# Tuning a helical minibinder against a Dysgonomonadaceae ferritin

The binder covers a mostly helical patch of this Dysgonomonadaceae ferritin, where aromatic and aliphatic side chains lie among charged ones, plus a neighbouring loop. All structures and binding outcomes here are computed, not measured.

Target: MMKTTILVSFILATSSLLVACDNNTEQFEPIAEEESAVLSETLKAQILSDTATLLPEEVEGLMLMREEEKMAHDVYSSFYDKFGLRVFANIANSESKHMEAVLWLINSYKLTDPASNELGVFENADIQNLYNKFMSEGVNEVEALKIGAFIEEYDIADLEKLISETGNMYIVRVYTNLLNGSKNHLRAFVKNLSSGNVVYQPSILSQTEYAEIIGAN

Starting binder: MRKRPEGELTPREKERERRARKRLIRAFEQGEISFAELMALLRMVREYGLDEETVERRLAALA

Predicted starting complex, target first:
């Protein structure tokens, strides 16, 4: 008999298996998922059947986004292993869904996936350097949470730029889903910092956009 | 140095700030600045509209 502690995730900012309150003391936490990044079967079929040829800059953006999402995943997985804060496990799982969505675009347009299967290994040298620096600077829970918030600002800004640079409707729809997911992640990291009396200030996003994101939920 | 009002940036202003941010992120990647310094300098770029040349001068002053 299943206890009624199953969390059927509709709530943004939650990941699939570990979404409950974030102190790792929960007895049972089967958890649902990051809904905004999961592609509907209809959208997946539409993308798969698209015969358009992507522009070189659209291909470059996919290659970049594939590894940026992996970098976020690998950072959060590593911080979860280090510090045991559930927000990291939850958002790492959400990043797996983001990676799956980008990979669907890559495969449907017959491109080669650039990403390594190894945790912490990246083809893009800039992403590799960022990962290495985040691992070295994430020396405690507060710094790790700040790095998480920063990575989500970084991802939001990149997604907005990439969305503005493409006319491909399927790329726009997928990146918009990822953008909404990253806004949820930012809210979650900021909430965790706030619960420890740390006020996060945006570093990349404008104060106006940051306030809209934080205040939206 | 004067804060610029928060508001919609022109495309030229957006690109100028983007280059300044990229320079700072590169400095962090290369170990020239800490994460705390990166965040503080990025906030200055946003708040004061710093360009890449001004960022270079500030990085040189930290060295």
């Amino acid at each position: 008999m299943m206890k009624t502690t199953i969390l059927v995730s509709f709530i943004l900012a939650t990941s699939s298996l570990l979404v409950a309150c974030d102190n790792n003391t929960e007895q049972f936490e089967p958890i649902a998922e990051e809904e905004s990044a999961v592609l509907s079967e209809t959208l997946k079929a539409q993308i798969l059947s698209d015969t358009a040829t992507l522009l070189p800059e659209e291909v470059e953006g996919l290659m970049l986004m594939r590894e940026e999402e992996k970098m976020a995943h690998d950072v959060y997985s590593s911080f979860y292993d280090k510090f045991g804060l559930r927000v990291f496990a939850n958002i790492a799982n959400s990043e797996s869904k983001h990676m799956e969505a980008v990979l669907w675009l890559i495969n449907s347009y017959k491109l080669t996936d650039p990403a390594s299967n190894e945790l912490g290994v990246f083809e893009n040298a800039d992403i590799q350097n960022l990962y290495n620096k985040f691992m070295s600077e994430g020396v405690n829970e507060v710094e790790a949470l700040k790095i998480g918030a920063f990575i989500e600002e970084y991802d939001i800004a990149d997604l907005e730029k990439l969305i503005s640079e493409t006319g491909n409707m399927y790329i726009v729809r997928v990146y918009t889903n990822l953008l909404n997911g990253s806004k949820n992640h930012l809210r979650a990291f900021v909430k965790n910092l706030s619960s420890g009396n740390v006020v996060y200030q945006p570093s990349i996003l404008s104060q106006t956009e940051y306030a809209e994101i934080i205040g939206a939920n | 140095m004067r804060k610029r009002p928060e508001g919609e940036l022109t495309p030229r202003e957006k690109e100028r700030e983007r280059r300044a941010r990229k320079r700072l992120i590169r400095a962090f990647e290369q170990g020239e600045i800490s994460f705390a310094e990166l965040m503080a300098l990025l906030r200055m770029v946003r708040e004061y509209g710093l360009d890449e040349e001004t960022v270079e001068r500030r990085l040189a002053a930290l060295a």

Mutations always refer to the binder, and each trial is built on and compared with the best design so far.

## The polar rim

Trial 1, E29→D/S34→H, ranks about level with the start and is not kept. On helix 1, the shorter D29 still holds a negative charge near target D126. H34, in the connecting loop, turns a faint contact with target E137 into a hydrogen bond, while binder F28 loses touch with that glutamate.

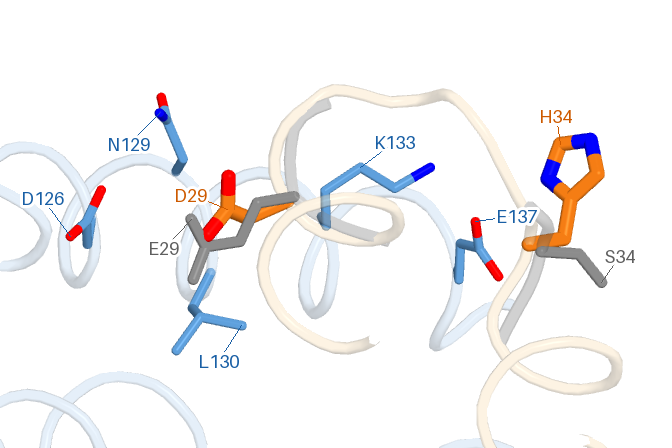
E29→D/S34→H near target D126, N129 and E137, with old side chains gray, new ones orange and target residues blue. Only one of the repeated predictions is pictured each time, with dashes for its possible hydrogen bonds; the text counts only contacts that most of the models share.

## Helix 2 and the target loop

Trial 2, F35→M/M39→Q, ranks better and becomes the best design so far. M35 keeps most of the phenylalanine's contacts, losing target K146. Where M39 only rested against target S203, Q39 reaches F150 and hydrogen-bonds to Y200 and S203. An amide suits these hydroxyls and may explain the gain, though neither mutation is tested alone. Binder R46 loses its bonds to the loop backbone.

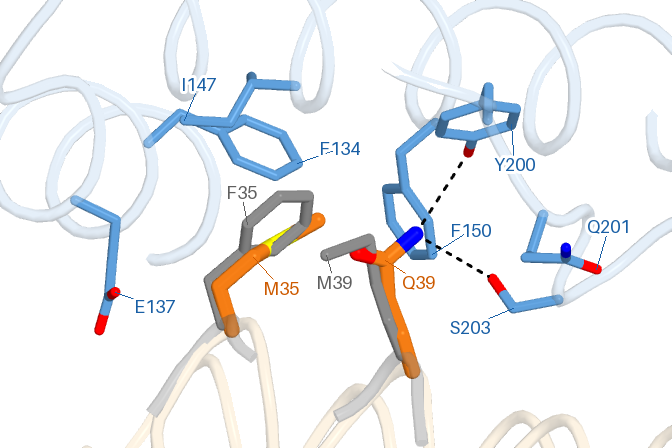
F35→M/M39→Q beside target F134, F150, Y200 and S203.

Trial 3, E6→M/R43→K, is predicted to bind much more weakly. Position 6, in the binder's opening loop, has no stable contact before or after. K43 shifts from target P202 to Q201 while staying against S203, and binder Q39 loses its bond to S203. These modest changes hardly explain so large a drop.

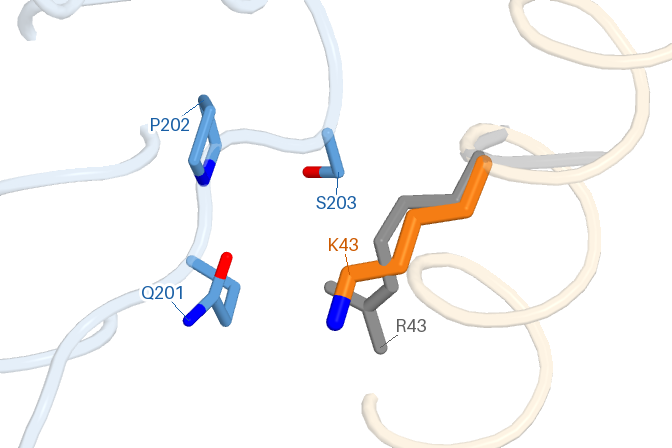
R43→K beside target Q201, P202 and S203.

With Q39→F/R43→N, trial 4 ranks far worse. The complex cannot be modelled reliably, so the new contacts are unknown. Phenylalanine cannot make Q39's hydrogen bonds, and asparagine may be too short to follow R43 along target P202 and S203.

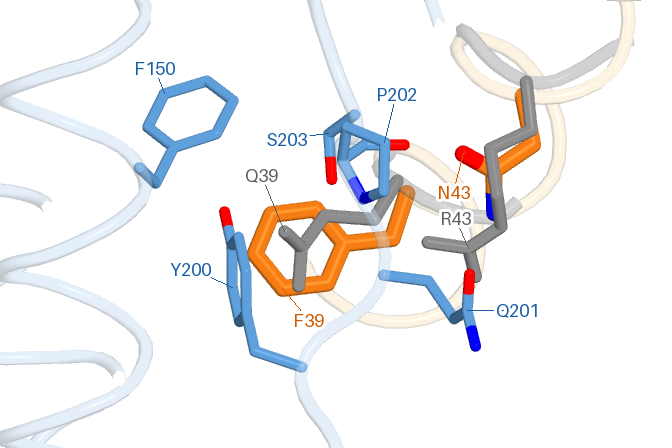
Q39→F/R43→N with target F150, Y200, P202 and S203.

Trial 5, L42→S/R43→Y, also ranks far worse, with no dependable binding arrangement. L42 had lain against target F150 and S203. A small polar serine probably leaves that aromatic ring less covered, while tyrosine may fit the loop less well than flexible arginine.

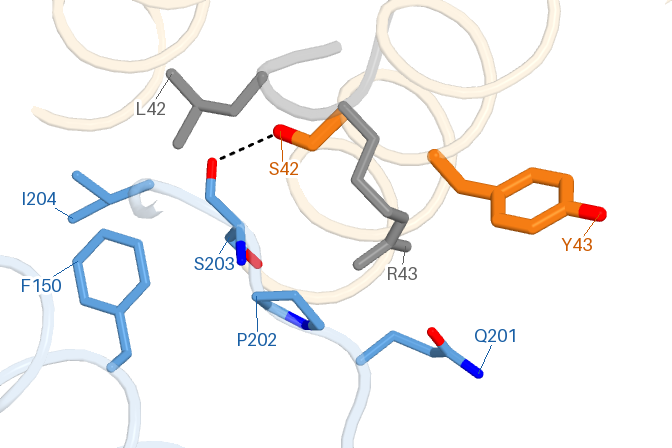
L42→S/R43→Y with target F150, P202 and S203.

L38→I/R43→K, in trial 6, gives weaker predicted binding. I38, branched nearer the backbone than leucine, only grazes target F150, and K43 loosens against P202 and S203. Binder M35 loses target F134. Q39's bond to S203 vanishes, as in trial 3, suggesting that arginine at 43 helps support it.

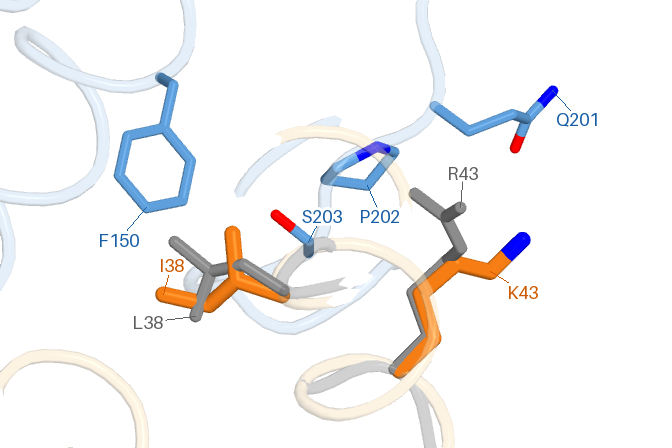
L38→I/R43→K near target F150, P202 and S203.

## Helix 1 and the flanking contacts

In trial 7, E6→Q/F28→V ranks far worse and yields no trustworthy model of the complex. E6 had no stable contact to lose, whereas F28 spanned target L130, K133, F134 and E137. Valine is probably too small to cover that surface.

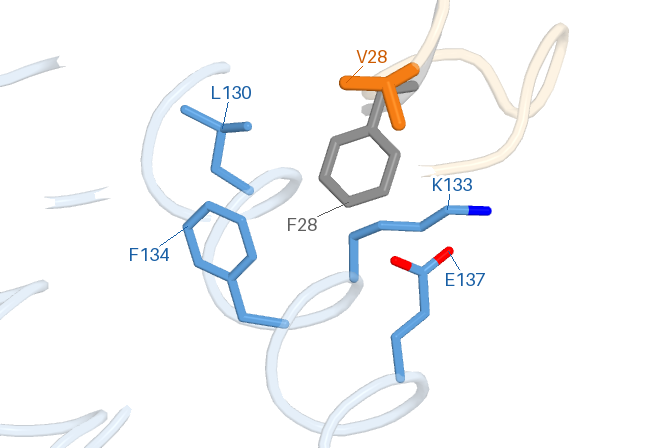
F28→V facing target L130, K133, F134 and E137.

Trial 8, R21→Q/F28→L, ranks worse. Q21 replaces arginine's packing against target I204 with a hydrogen bond to its backbone. L28 retains only K133 of the ring's partners. Together with trial 7, this suggests that position 28 needs breadth as well as hydrophobicity.

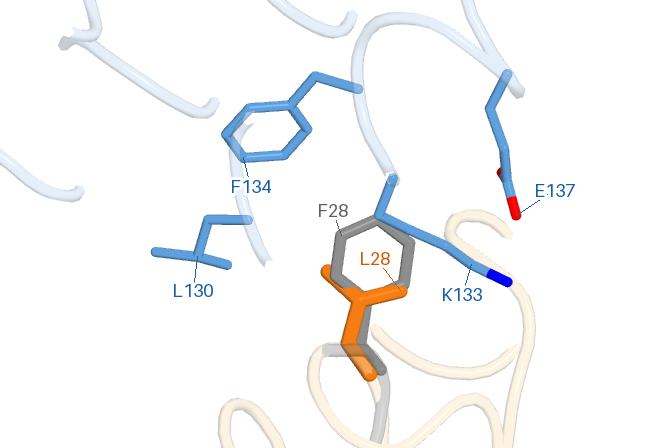
F28→L facing target L130, K133, F134 and E137.

Predicted binding weakens in trial 9, Q39→E/R46→Q, both on helix 2. Q46 trades arginine's contact with target S206 for backbone hydrogen bonds at S203, I204 and L205. E39, however, loses F150 and the bonds to Y200 and S203, and only brushes the serine. Glutamate has glutamine's shape, but it is charged and lacks the amide's hydrogen-bond donor.

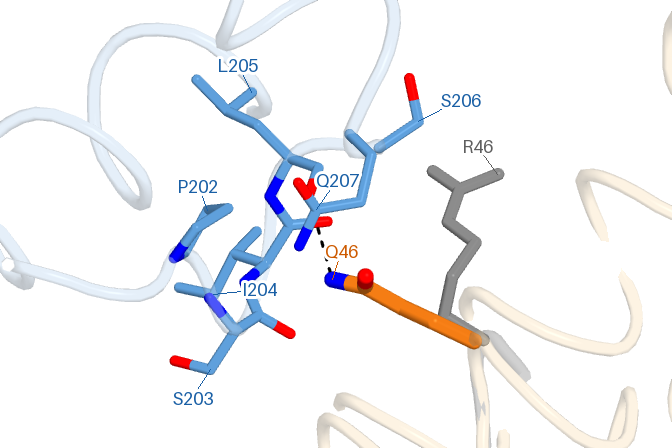
R46→Q along the target stretch from P202 to Q207.

## The D126 edge and the hydrophobic centre

Trial 10, E29→H/G31→Q, leaves the ranking essentially unchanged and is set aside. H29 keeps its contacts with target D126, N129 and L130 without the like-charge pairing. Q31, in the connecting loop, skims target K133 just as glycine did. Binder R26 loses its salt bridge to D126 and M35 loses F134, perhaps cancelling any benefit.

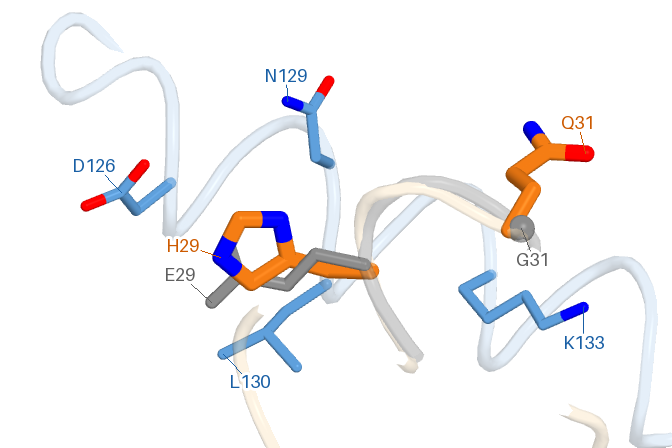
E29→H/G31→Q near target D126, N129, L130 and K133.

Trial 11, E29→Y/Q39→E, ranks worse. Y29 replaces the charge repulsion with a hydrogen bond to target D126, but R26's salt bridge disappears, as does M35's hold on target E137. E39 touches S203 while again losing F150 and both hydrogen bonds, making it a plausible common cause with trial 9.

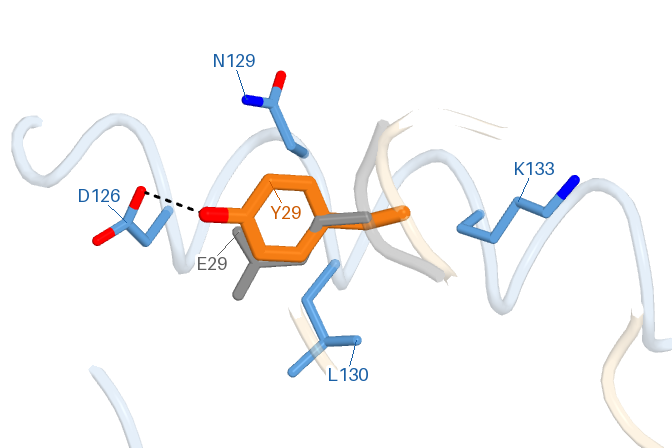
E29→Y beside target D126, N129, L130 and K133.

Trial 12, E29→G/M35→F, is predicted to bind more tightly and is carried forward. G29 removes the negative charge near target D126, sparing R26's salt bridge, and only lightly meets N129, L130 and K133. The restored F35 regains K146 alongside F134, E137, I147 and F150, though its backbone bond to E137 is gone. Binder R46 again bonds to the backbone of target P202 and L205. Less repulsion and fuller packing could both contribute.

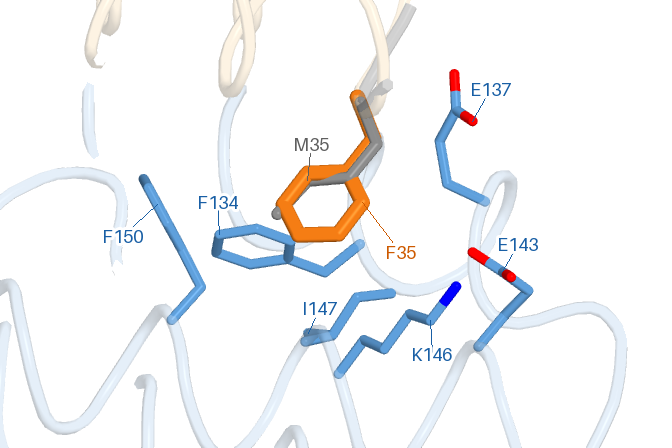
M35→F among target F134, E137, K146, I147 and F150.

R26→Y/G31→D makes no appreciable difference to the ranking in trial 13 and is not adopted. Y26 rests against target D126 without arginine's salt bridge, while D31 forms one with K133, which glycine scarcely reached. Binder I33 adds a backbone bond to K133, and F35 loses F134. The gains and losses seem to balance.

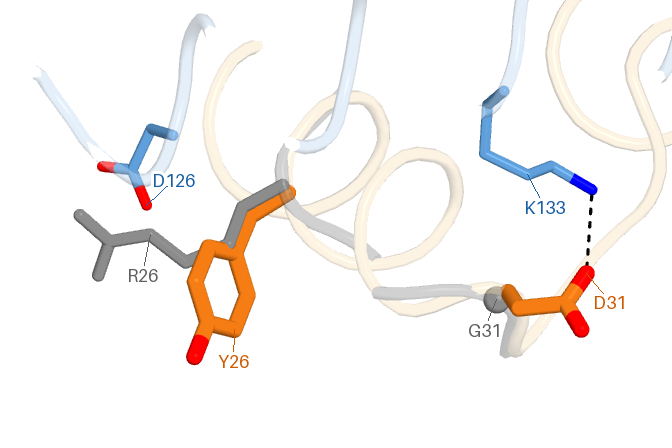
R26→Y/G31→D beside target D126 and K133.

Trial 14, G29→N/L38→F, ranks worse. N29 bonds to the backbone of target D126 and sits closer against N129 and L130. F38 meets F150 as leucine did, and binder R43 gains P202. Yet on helix 1, R18, I25 and R26 lose target K161, L130 and D126 respectively. The added bulk may displace that helix.

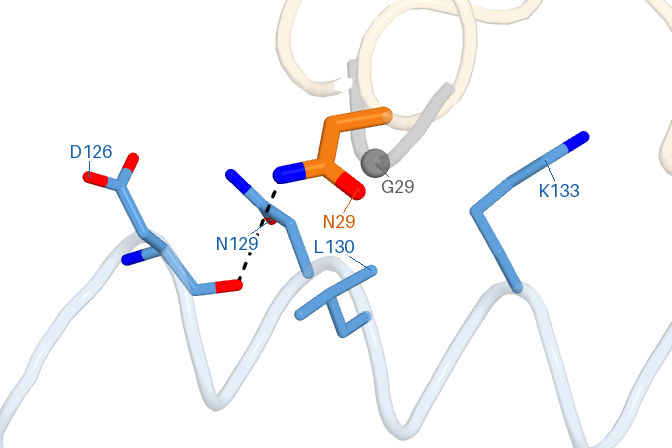
G29→N near target D126, N129, L130 and K133.

For trial 15, F35→Y/L38→D, predicted binding is far weaker and the binder's placement uncertain. Both original side chains lay against target F150. Putting a hydroxyl and a carboxylate into this hydrophobic centre probably costs them their contact with water without offering good partners.

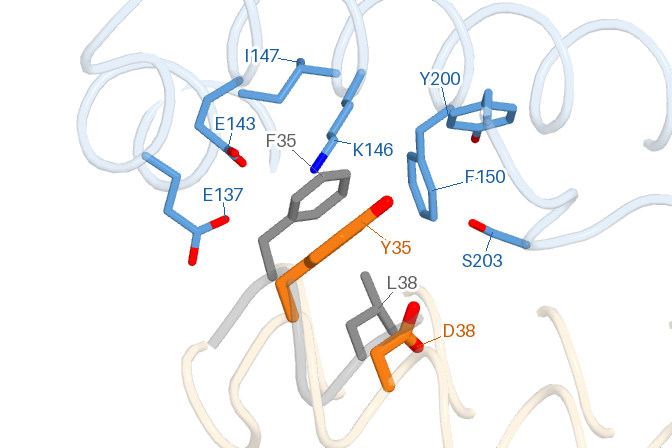
F35→Y/L38→D with target E137, K146, I147 and F150.

## What this surface asks for

The best design overall comes from trial 12. It carries E29→G/M39→Q relative to the start, ranks far better than it, and has a confidently predicted interface.

Final binder: MRKRPEGELTPREKERERRARKRLIRAFGQGEISFAELQALLRMVREYGLDEETVERRLAALA

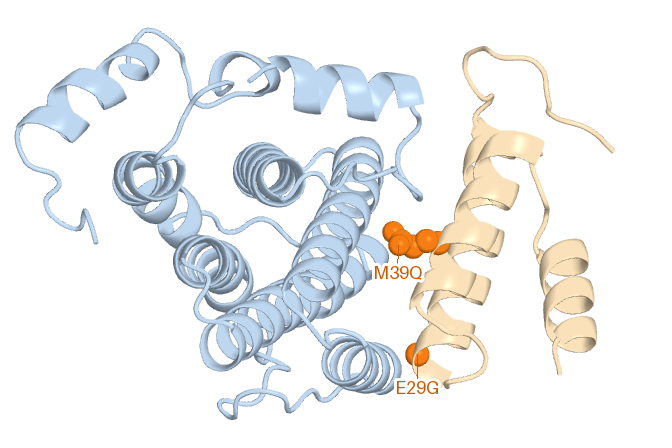
The final complex, with the target pale blue, the binder pale orange and side chains that differ from the start as orange spheres.

The predictions favor a hydrophobic centre, with binder F28 over target L130 and F134, F35 against F134, I147 and F150, and leucines at 38 and 42 covering F150. Methionine is also tolerated at 35. At the target loop, they favor a neutral amide at 39 for Y200 and S203, with arginines at 43 and 46 bonding to the backbone. Along helix 1, I25 meets target L130 and Y154, and R26 pairs with D126 beside a small, uncharged residue at 29.

Since mutations came in pairs, individual blame is inferred. The changes to avoid appear to be smaller side chains at 28, polar ones at 38 or 42, glutamate or phenylalanine at 39, and replacements for R43. Extra hydrogen bonds at the rim bring no predicted gain when existing contacts are lost alongside them.